Designing a nanobody against a HicB-like antitoxin

A helical tyrosine, surrounded by four framework side chains of the starting nanobody, is the landmark of this site on a bacterial HicB-like antitoxin domain-containing protein. Every structure here is computed, and each binding outcome is judged from those models rather than measured.

Target sequence: MKPTFTALIEREDDMYVSLCPELDIASQGYTIEEARTNLKEAIELFFEYASDEEIKQRLKSEIYITPIEVEIGETENSIS

Starting nanobody: EVQLVESGGGLVQPGGSLRLSCAASGVTFNDGKSGWFRQAPGKGREFVATHLPTPRRDRTNYADSVKGRFTISRDNAGNSVYLQMNSLRAEDTAVYYCLFMDLRRPGDEPPERYWGQGTQVTVSS

A model of the two together, with the target as the first chain:
């Protein structure tokens, strides 16, 4: 079985930090690809050692990624 | 040579507390992901908690069975990782293993896993 999970990757200083939001699992690396590959290994480690109940609970998660447009205003004194 | 040495196990009554330690030599816990895993009699090794230091913050993850009772942490120098175990139950009886995965190495290969020897925790009335 080859399920697909989400990798969210962000820059932190000189590293990239990766997060799998479905499983709440994180990893990191010096490049985006390293961070993604290390996250894959961390996910595989989780499935290797997690109990059946732990896996069942985490696979219930539903992740929805969508843009949100916002207005970021000045102080109220700048409303004319 | 990388070595991980666990300590702090023992016999404790239900509801009691223990603090496990894992001392590293040859690596620093600041350079990768670490964790605690346990193996109860007749069962496979099981995830308990993991810790990932990032430049901006530490990230932790816990099995549901231990959330709110166990806390993983490390010292600031990265020489040791800890598992504070509170409100212990009979089902927490296991050999507890420390894990480290070094994430600061070049990325062409998967990170190596380093395991400690284990420390016995026994919770019995």
């Amino acid at each position: 079985m080859k399920p697909t999970f989400t990798a969210l990757i962000e820059r932190e200083d000189d590293m990239y930090v990766s997060l799998c939001p479905e499983l709440d699992i994180a990893s990191q690396g010096y490049t985006i690809e390293e961070a993604r590959t290390n996250l894959k290994e961390a996910i595989e480690l989780f499935f290797e050692y997690a109990s059946d109940e732990e896996i069942k609970q985490r696979l219930k998660s539903e992740i929805y990624i969508t843009p949100i447009e916002v207005e970021i205003g000045e102080t109220e004194n700048s409303i004319s | 040579e990388v070595q991980l040495v666990e300590s702090g196990g023992g016999l404790v009554q239900p509801g009691g507390s223990l603090r496990l330690s894992c001392a590293a030599s040859g690596v620093t816990f600041n350079d990768g992901k670490s964790g605690w895993f346990r193996q109860a009699p007749g069962k496979g090794r099981e995830f308990v908690a993991t810790h990932l230091p990032t430049p901006r913050r530490d990230r932790t993850n816990y099995a549901d069975s231990v959330k709110g009772r166990f806390t993983i942490s490390r010292d600031n120098a990265g020489n040791s990782v800890y598992l504070q175990m509170n409100s212990l139950r009979a089902e927490d009886t296991a050999v507890y293993y420390c894990l480290f995965m070094d994430l600061r190495r070049p990325g062409d290969e998967p990170p190596e896993r380093y395991w400690g020897q284990g420390t016995q925790v026994t919770v019995s009335s």

That tyrosine is target Y49. The binder's CDR3 lies along the same helix, while CDR2 meets the target's strands around E12 and Q28. Numbering is sequential along each chain and follows no antibody scheme. Each trial makes replacements in the baseline, the best binder so far.

1. What does L52->Y do in CDR2? Prediction: Predicted binding is greatly reduced. Binder L52 rests against target A26, S27 and Q28, and the tyrosine variant cannot be placed reliably. The ring may be too bulky to fit against this strand.

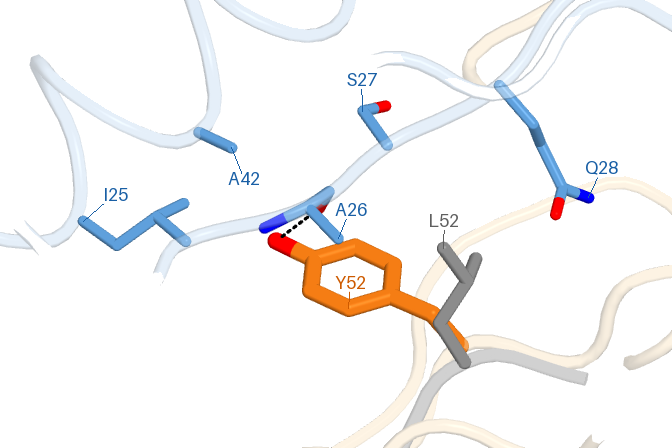
L52->Y is shown with the old side chain gray, the new one orange, and target residues, including A26, S27 and Q28, blue. In every panel, a dashed line is a polar contact in that particular model; some don't hold up in repeat predictions, and the text doesn't count them.

2. What about P55->M + P111->Y, in CDR2 and CDR3? Prediction: The pair sharply reduces predicted binding. Binder P55 touches target E12, D13 and M15, and binder P111 meets target N38 and E41. No dependable pose remains, perhaps because larger, more flexible residues disturb the loops, but either replacement could be responsible.

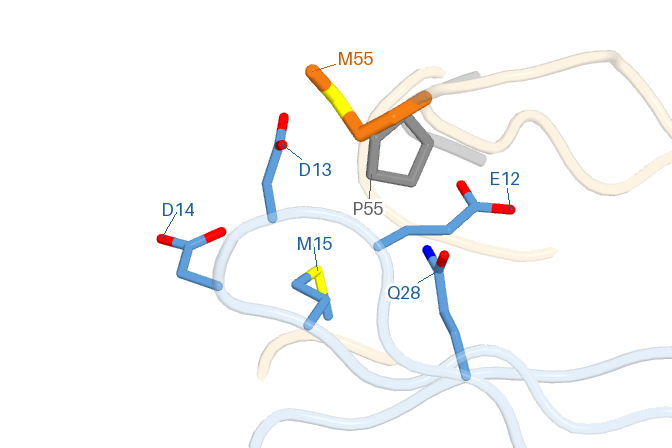
P55->M appears with target E12, D13 and M15.

3. How does L52->S + G107->D fare? Prediction: Predicted binding is greatly reduced, and the pose becomes uncertain. Binder G107, in CDR3, only grazes target E34, though aspartate could repel it. Serine would shed most of leucine's strand packing. Together with trial 1, this hints that position 52 needs a medium-sized hydrophobic group.

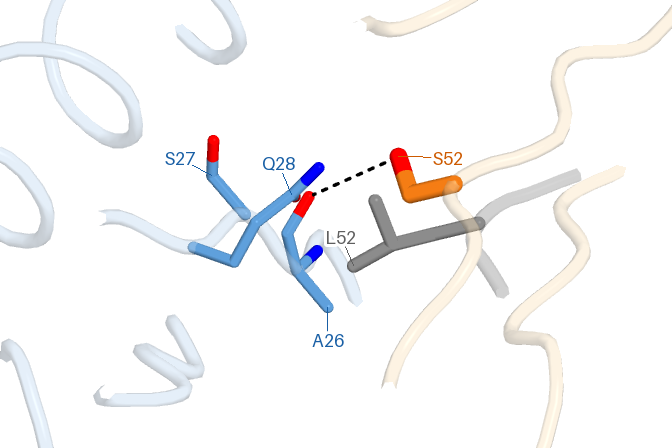
L52->S is drawn beside target A26, S27 and Q28.

4. What follows from D31->S in CDR1? Prediction: Predicted binding is improved, and S31 enters the baseline. Neither residue touches the target consistently here, so contacts do not explain the gain. Removing a negative charge may suit this acidic target.

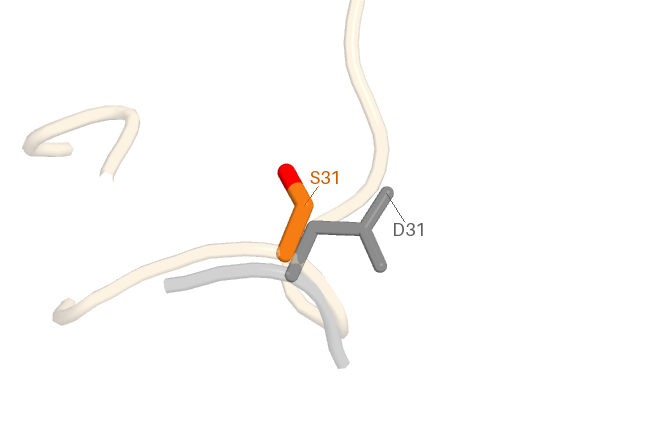
D31->S has no target residue close enough to draw.

5. How does P53->Q affect the design? Prediction: It improves predicted binding and is kept. This CDR2 position retains its backbone hydrogen bond to target Q28. Binder T54 gains packing against that same residue, while binder R113 loses its salt bridge to target E41. Releasing proline's constraint may let the loop settle closer.

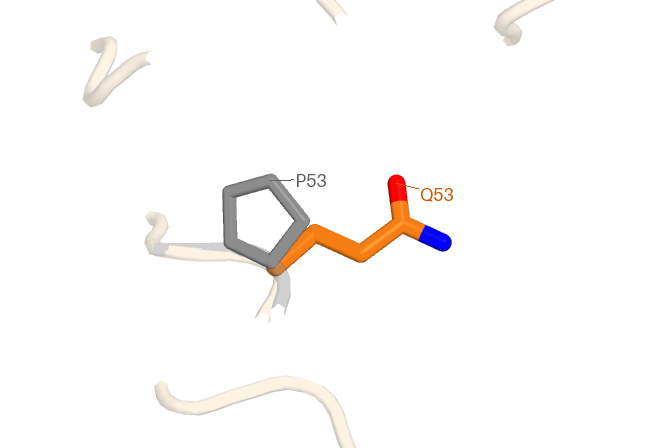
P53->Q is shown without target neighbors.

6. What happens with R104->K in CDR3? Prediction: Predicted binding is essentially unchanged, so R104 stays. Lysine gives up arginine's hydrogen bond and packing with target Y30 and only brushes E34 and N38. New contacts may compensate: binder M101 reaches target A42 and L45, and binder P106 reaches target E34.

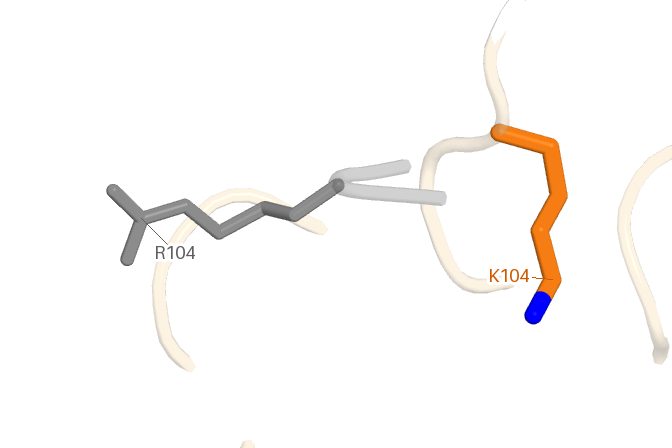
R104->K is shown with the old binder laid onto the new pose.

7. Where does P55->A + R105->L lead? Prediction: Predicted binding is reduced. Binder A55 touches target D13 and makes a backbone hydrogen bond to E12, but lacks proline's packing against E12 and M15. In CDR3, leucine removes a positive charge and a faint contact with target E34. Either loss could matter.

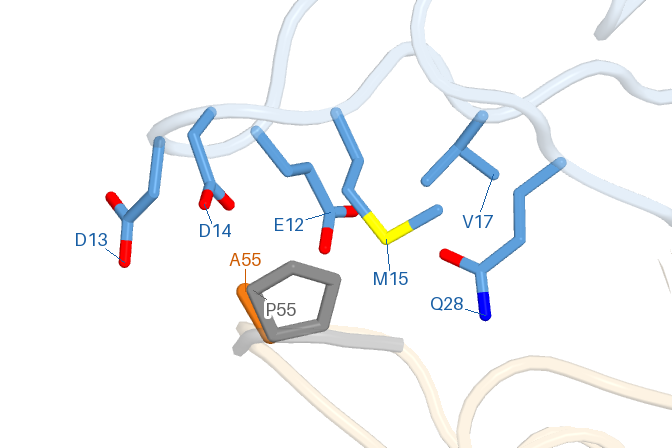
P55->A appears among target E12, D13, M15 and V17.

8. What comes of K33->I + P111->A? Prediction: Predicted binding is improved, and both replacements carry forward. In CDR1, isoleucine trades lysine's hydrogen bond to the target A26 backbone for light contact with A26, S27 and A42. Binder A111 swaps packing against target E41 for a backbone hydrogen bond. Binder R105 also gains bonds to target N38 and E41, and binder M101 reaches target L45. This trial alone cannot divide the credit.

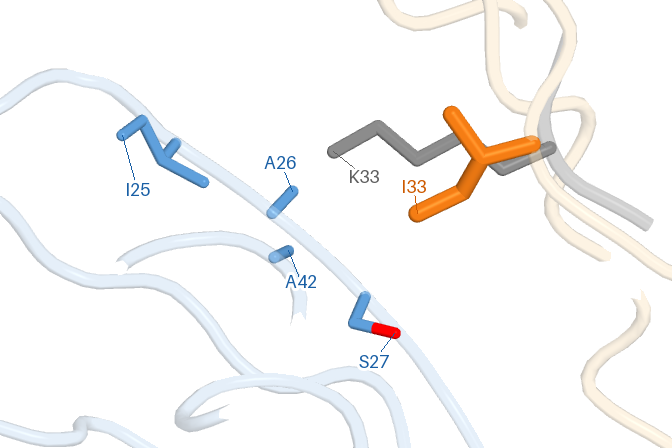
K33->I is drawn with target I25, A26, S27 and A42.

9. What if A111->P restores the proline? Prediction: Predicted binding is about the same, and A111 remains. Binder positions 111 and 105 lose their new bonds, while binder R104 picks up target T37 and N38. Since proline does about as well, the previous gain probably comes mainly from position 33.

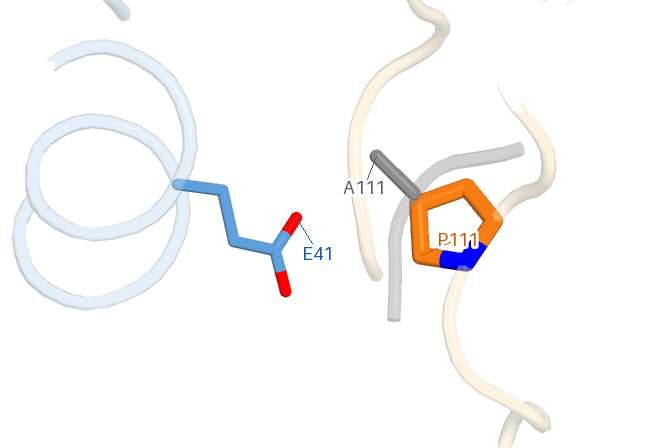
A111->P sits beside target E41.

10. How does I33->Q compare? Prediction: It leaves predicted binding effectively unchanged, so I33 stays. Glutamine recovers the hydrogen bond to the target A26 backbone, while binder R105 loses its bonds to target N38 and E41. With polar and hydrophobic residues both accepted, removing lysine may matter more than adding isoleucine.

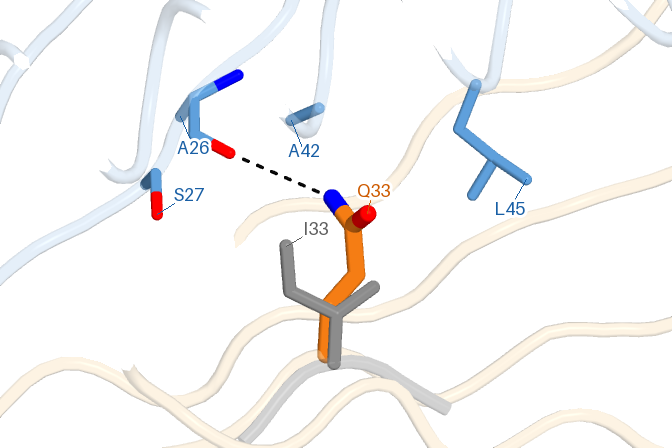
I33->Q appears with target A26, S27, A42 and L45.

11. What is the effect of R56->S + L99->D? Prediction: Predicted binding is severely reduced, with no trustworthy pose. In the baseline's CDR2, R56 contacts target E12 and forms a salt bridge with D13, which serine cannot make. In CDR3, L99 lies against target L45, where burying a charged aspartate would likely be costly. Both replacements are plausible causes.

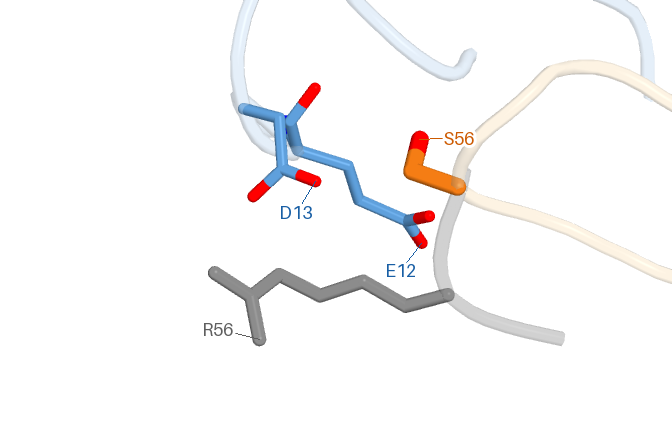
R56->S is laid onto the earlier pose beside target E12 and D13.

12. What does R104->K + P110->H do in CDR3? Prediction: The pair improves predicted binding and joins the baseline. Binder R104, by now only grazing target Y30, gives way to a lysine that lies against target T37 and bonds through its backbone to N38. Binder H110 turns a faint contact with target E41 into packing and a hydrogen bond. Binder I33 and M101 close onto target A42, although binder R105 loses its bonds. Lysine alone is neutral in trial 6, which points to histidine or the combination, but that baseline differs.

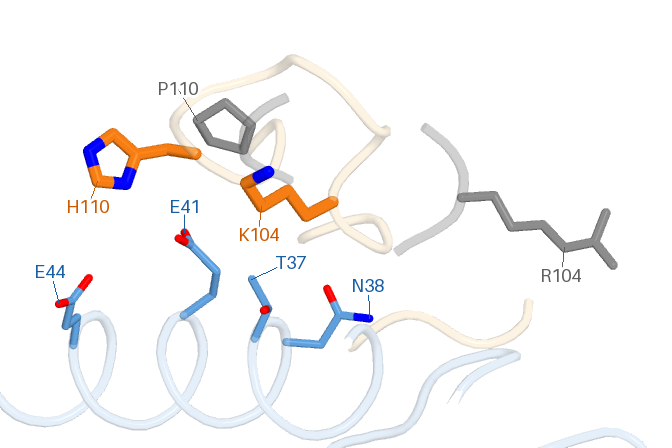
R104->K + P110->H appears with target T37, N38 and E41, the old binder laid onto the new pose.

13. What about L103->Q in the same loop? Prediction: Predicted binding is practically unchanged, and L103 stays. Glutamine keeps leucine's contacts with target Y30 and N38 and replaces packing against Q28 with a hydrogen bond to its backbone, apparently an even trade.

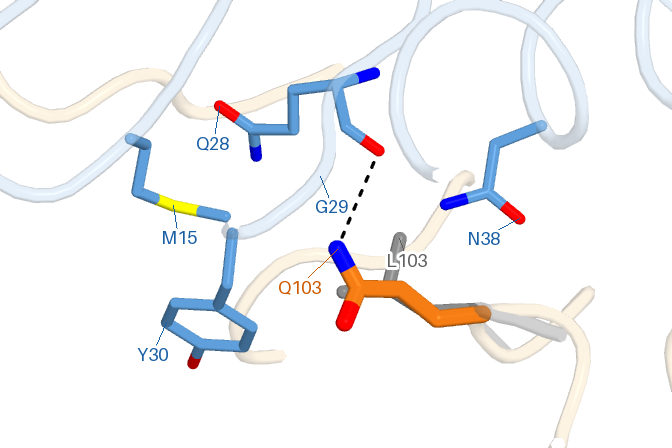
L103->Q is drawn with target Q28, Y30 and N38.

14. How does S34->M play out in CDR1? Prediction: Predicted binding holds about level, and the baseline stands. Neither side chain makes lasting contact with the target, so the added hydrophobic bulk probably contributes nothing to the interface.

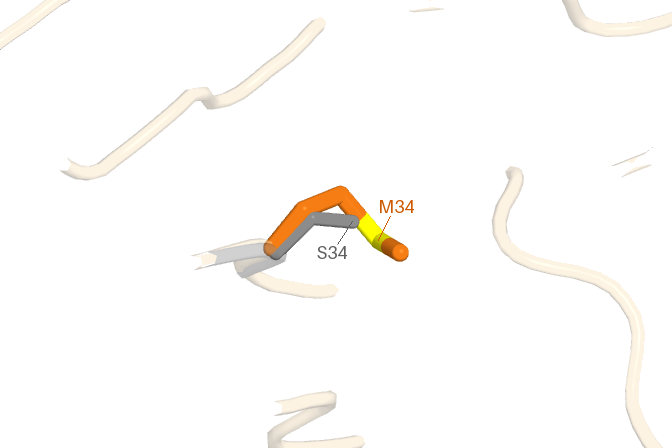
S34->M has no target residue within drawing range.

15. What results from N30->S, also in CDR1? Prediction: Predicted binding is roughly unchanged, so N30 stays. Neither residue engages the target steadily, and a new salt bridge between binder R57 and target E12 brings no evident benefit.

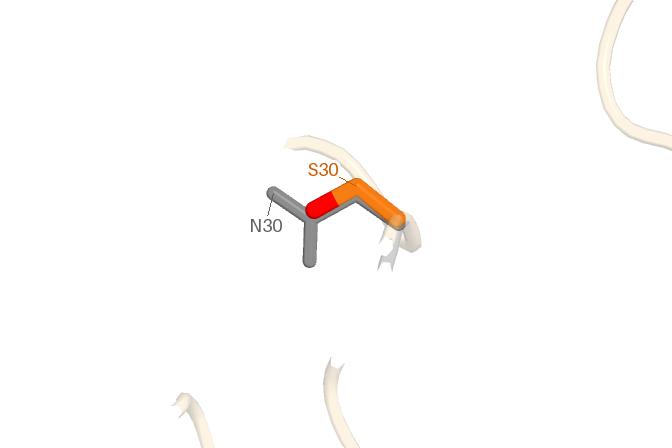
N30->S appears without nearby target residues.

16. How does I33->V + A111->R fare? Prediction: Together they reduce predicted binding. The smaller valine loses packing against target A42. Arginine finds no steady partner, and binder positions 110 and 111 both lose hydrogen bonds to target E41. New salt bridges, from binder K104 to target E41 and binder R57 to target E12, seem insufficient to compensate. Neither replacement is tested alone.

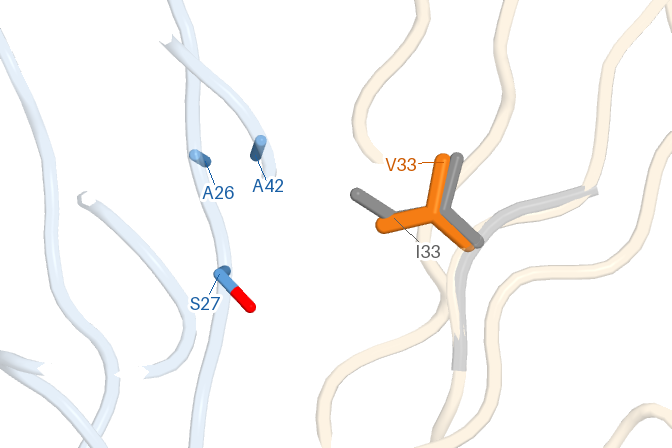
I33->V is shown with target A26, S27 and A42.

17. What does S31->L change? Prediction: Predicted binding is much the same, and S31 remains. By this stage serine makes a backbone hydrogen bond to target Q28. Leucine keeps it and adds packing against target M15, Q28 and Y30, so contacts alone do not explain the tie. Both residues lack aspartate's charge, consistent with trial 4.

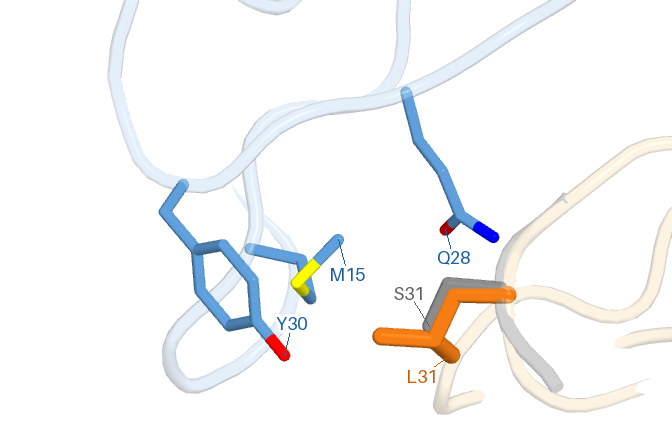
S31->L appears beside target M15, Q28 and Y30.

18. What happens with L103->Q + D108->E in CDR3? Prediction: The pair leaves predicted binding essentially unchanged and is not kept. Glutamine retains contact with target Y30 and N38 and hydrogen-bonds to the latter, but loses Q28. Binder position 108 stays acidic and without a steady partner.

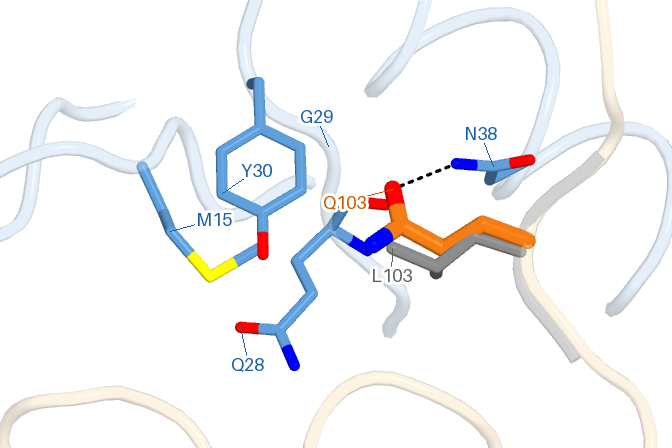
L103->Q is shown among target M15, Q28, Y30 and N38.

19. How does L103->K compare? Prediction: Predicted binding is about unchanged, so L103 stays. Of leucine's target partners, lysine keeps only N38, while binder K104 gains packing against target E41. The contacts from position 103 to target Q28 and Y30 therefore seem dispensable.

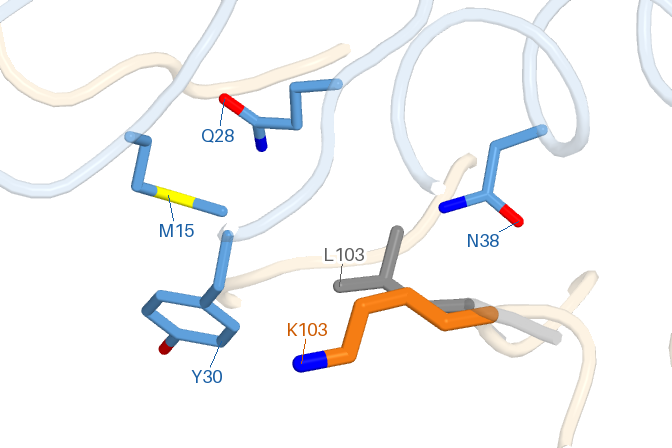
L103->K is drawn with target Q28, Y30 and N38.

The best design comes from trial 12 and carries D31->S + K33->I + P53->Q + R104->K + P110->H + P111->A. Its modelled interface is confident, and predicted binding is greatly improved over the start.

Final nanobody: EVQLVESGGGLVQPGGSLRLSCAASGVTFNSGISGWFRQAPGKGREFVATHLQTPRRDRTNYADSVKGRFTISRDNAGNSVYLQMNSLRAEDTAVYYCLFMDLKRPGDEHAERYWGQGTQVTVSS

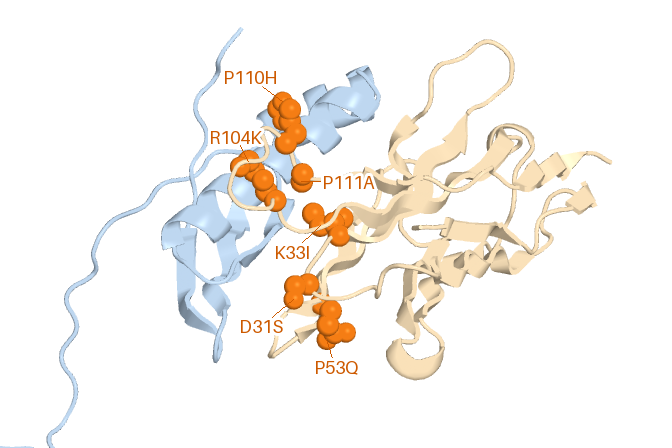
The final complex shows the target in pale blue, the binder in pale orange and the changed side chains as orange spheres.

What does this target want from a binder? Against its strands and acidic E12–D13 turn, the predictions favor a CDR2 with medium-sized hydrophobic L52, glutamine rather than proline at 53, compact P55 and positive R56, though the last two are changed only in paired replacements. Along the helix, they favor hydrophobic binder L99 and M101 against target L45, with hydrogen bonds to target E41 from binder H110 and the backbone of a small residue at 111, where proline also serves. Framework F37, R45, F47 and W115 enclose target Y49 but remain untested.

In CDR1, the predictions favor uncharged residues: serine or leucine at 31, and isoleucine or glutamine at 33. Binder position 103 accepts leucine, glutamine or lysine. The models argue against tyrosine at 52, and against the pairs that put serine at 52, replace P55, combine loss of R56 with an acid at 99, or place a bulky residue at 111.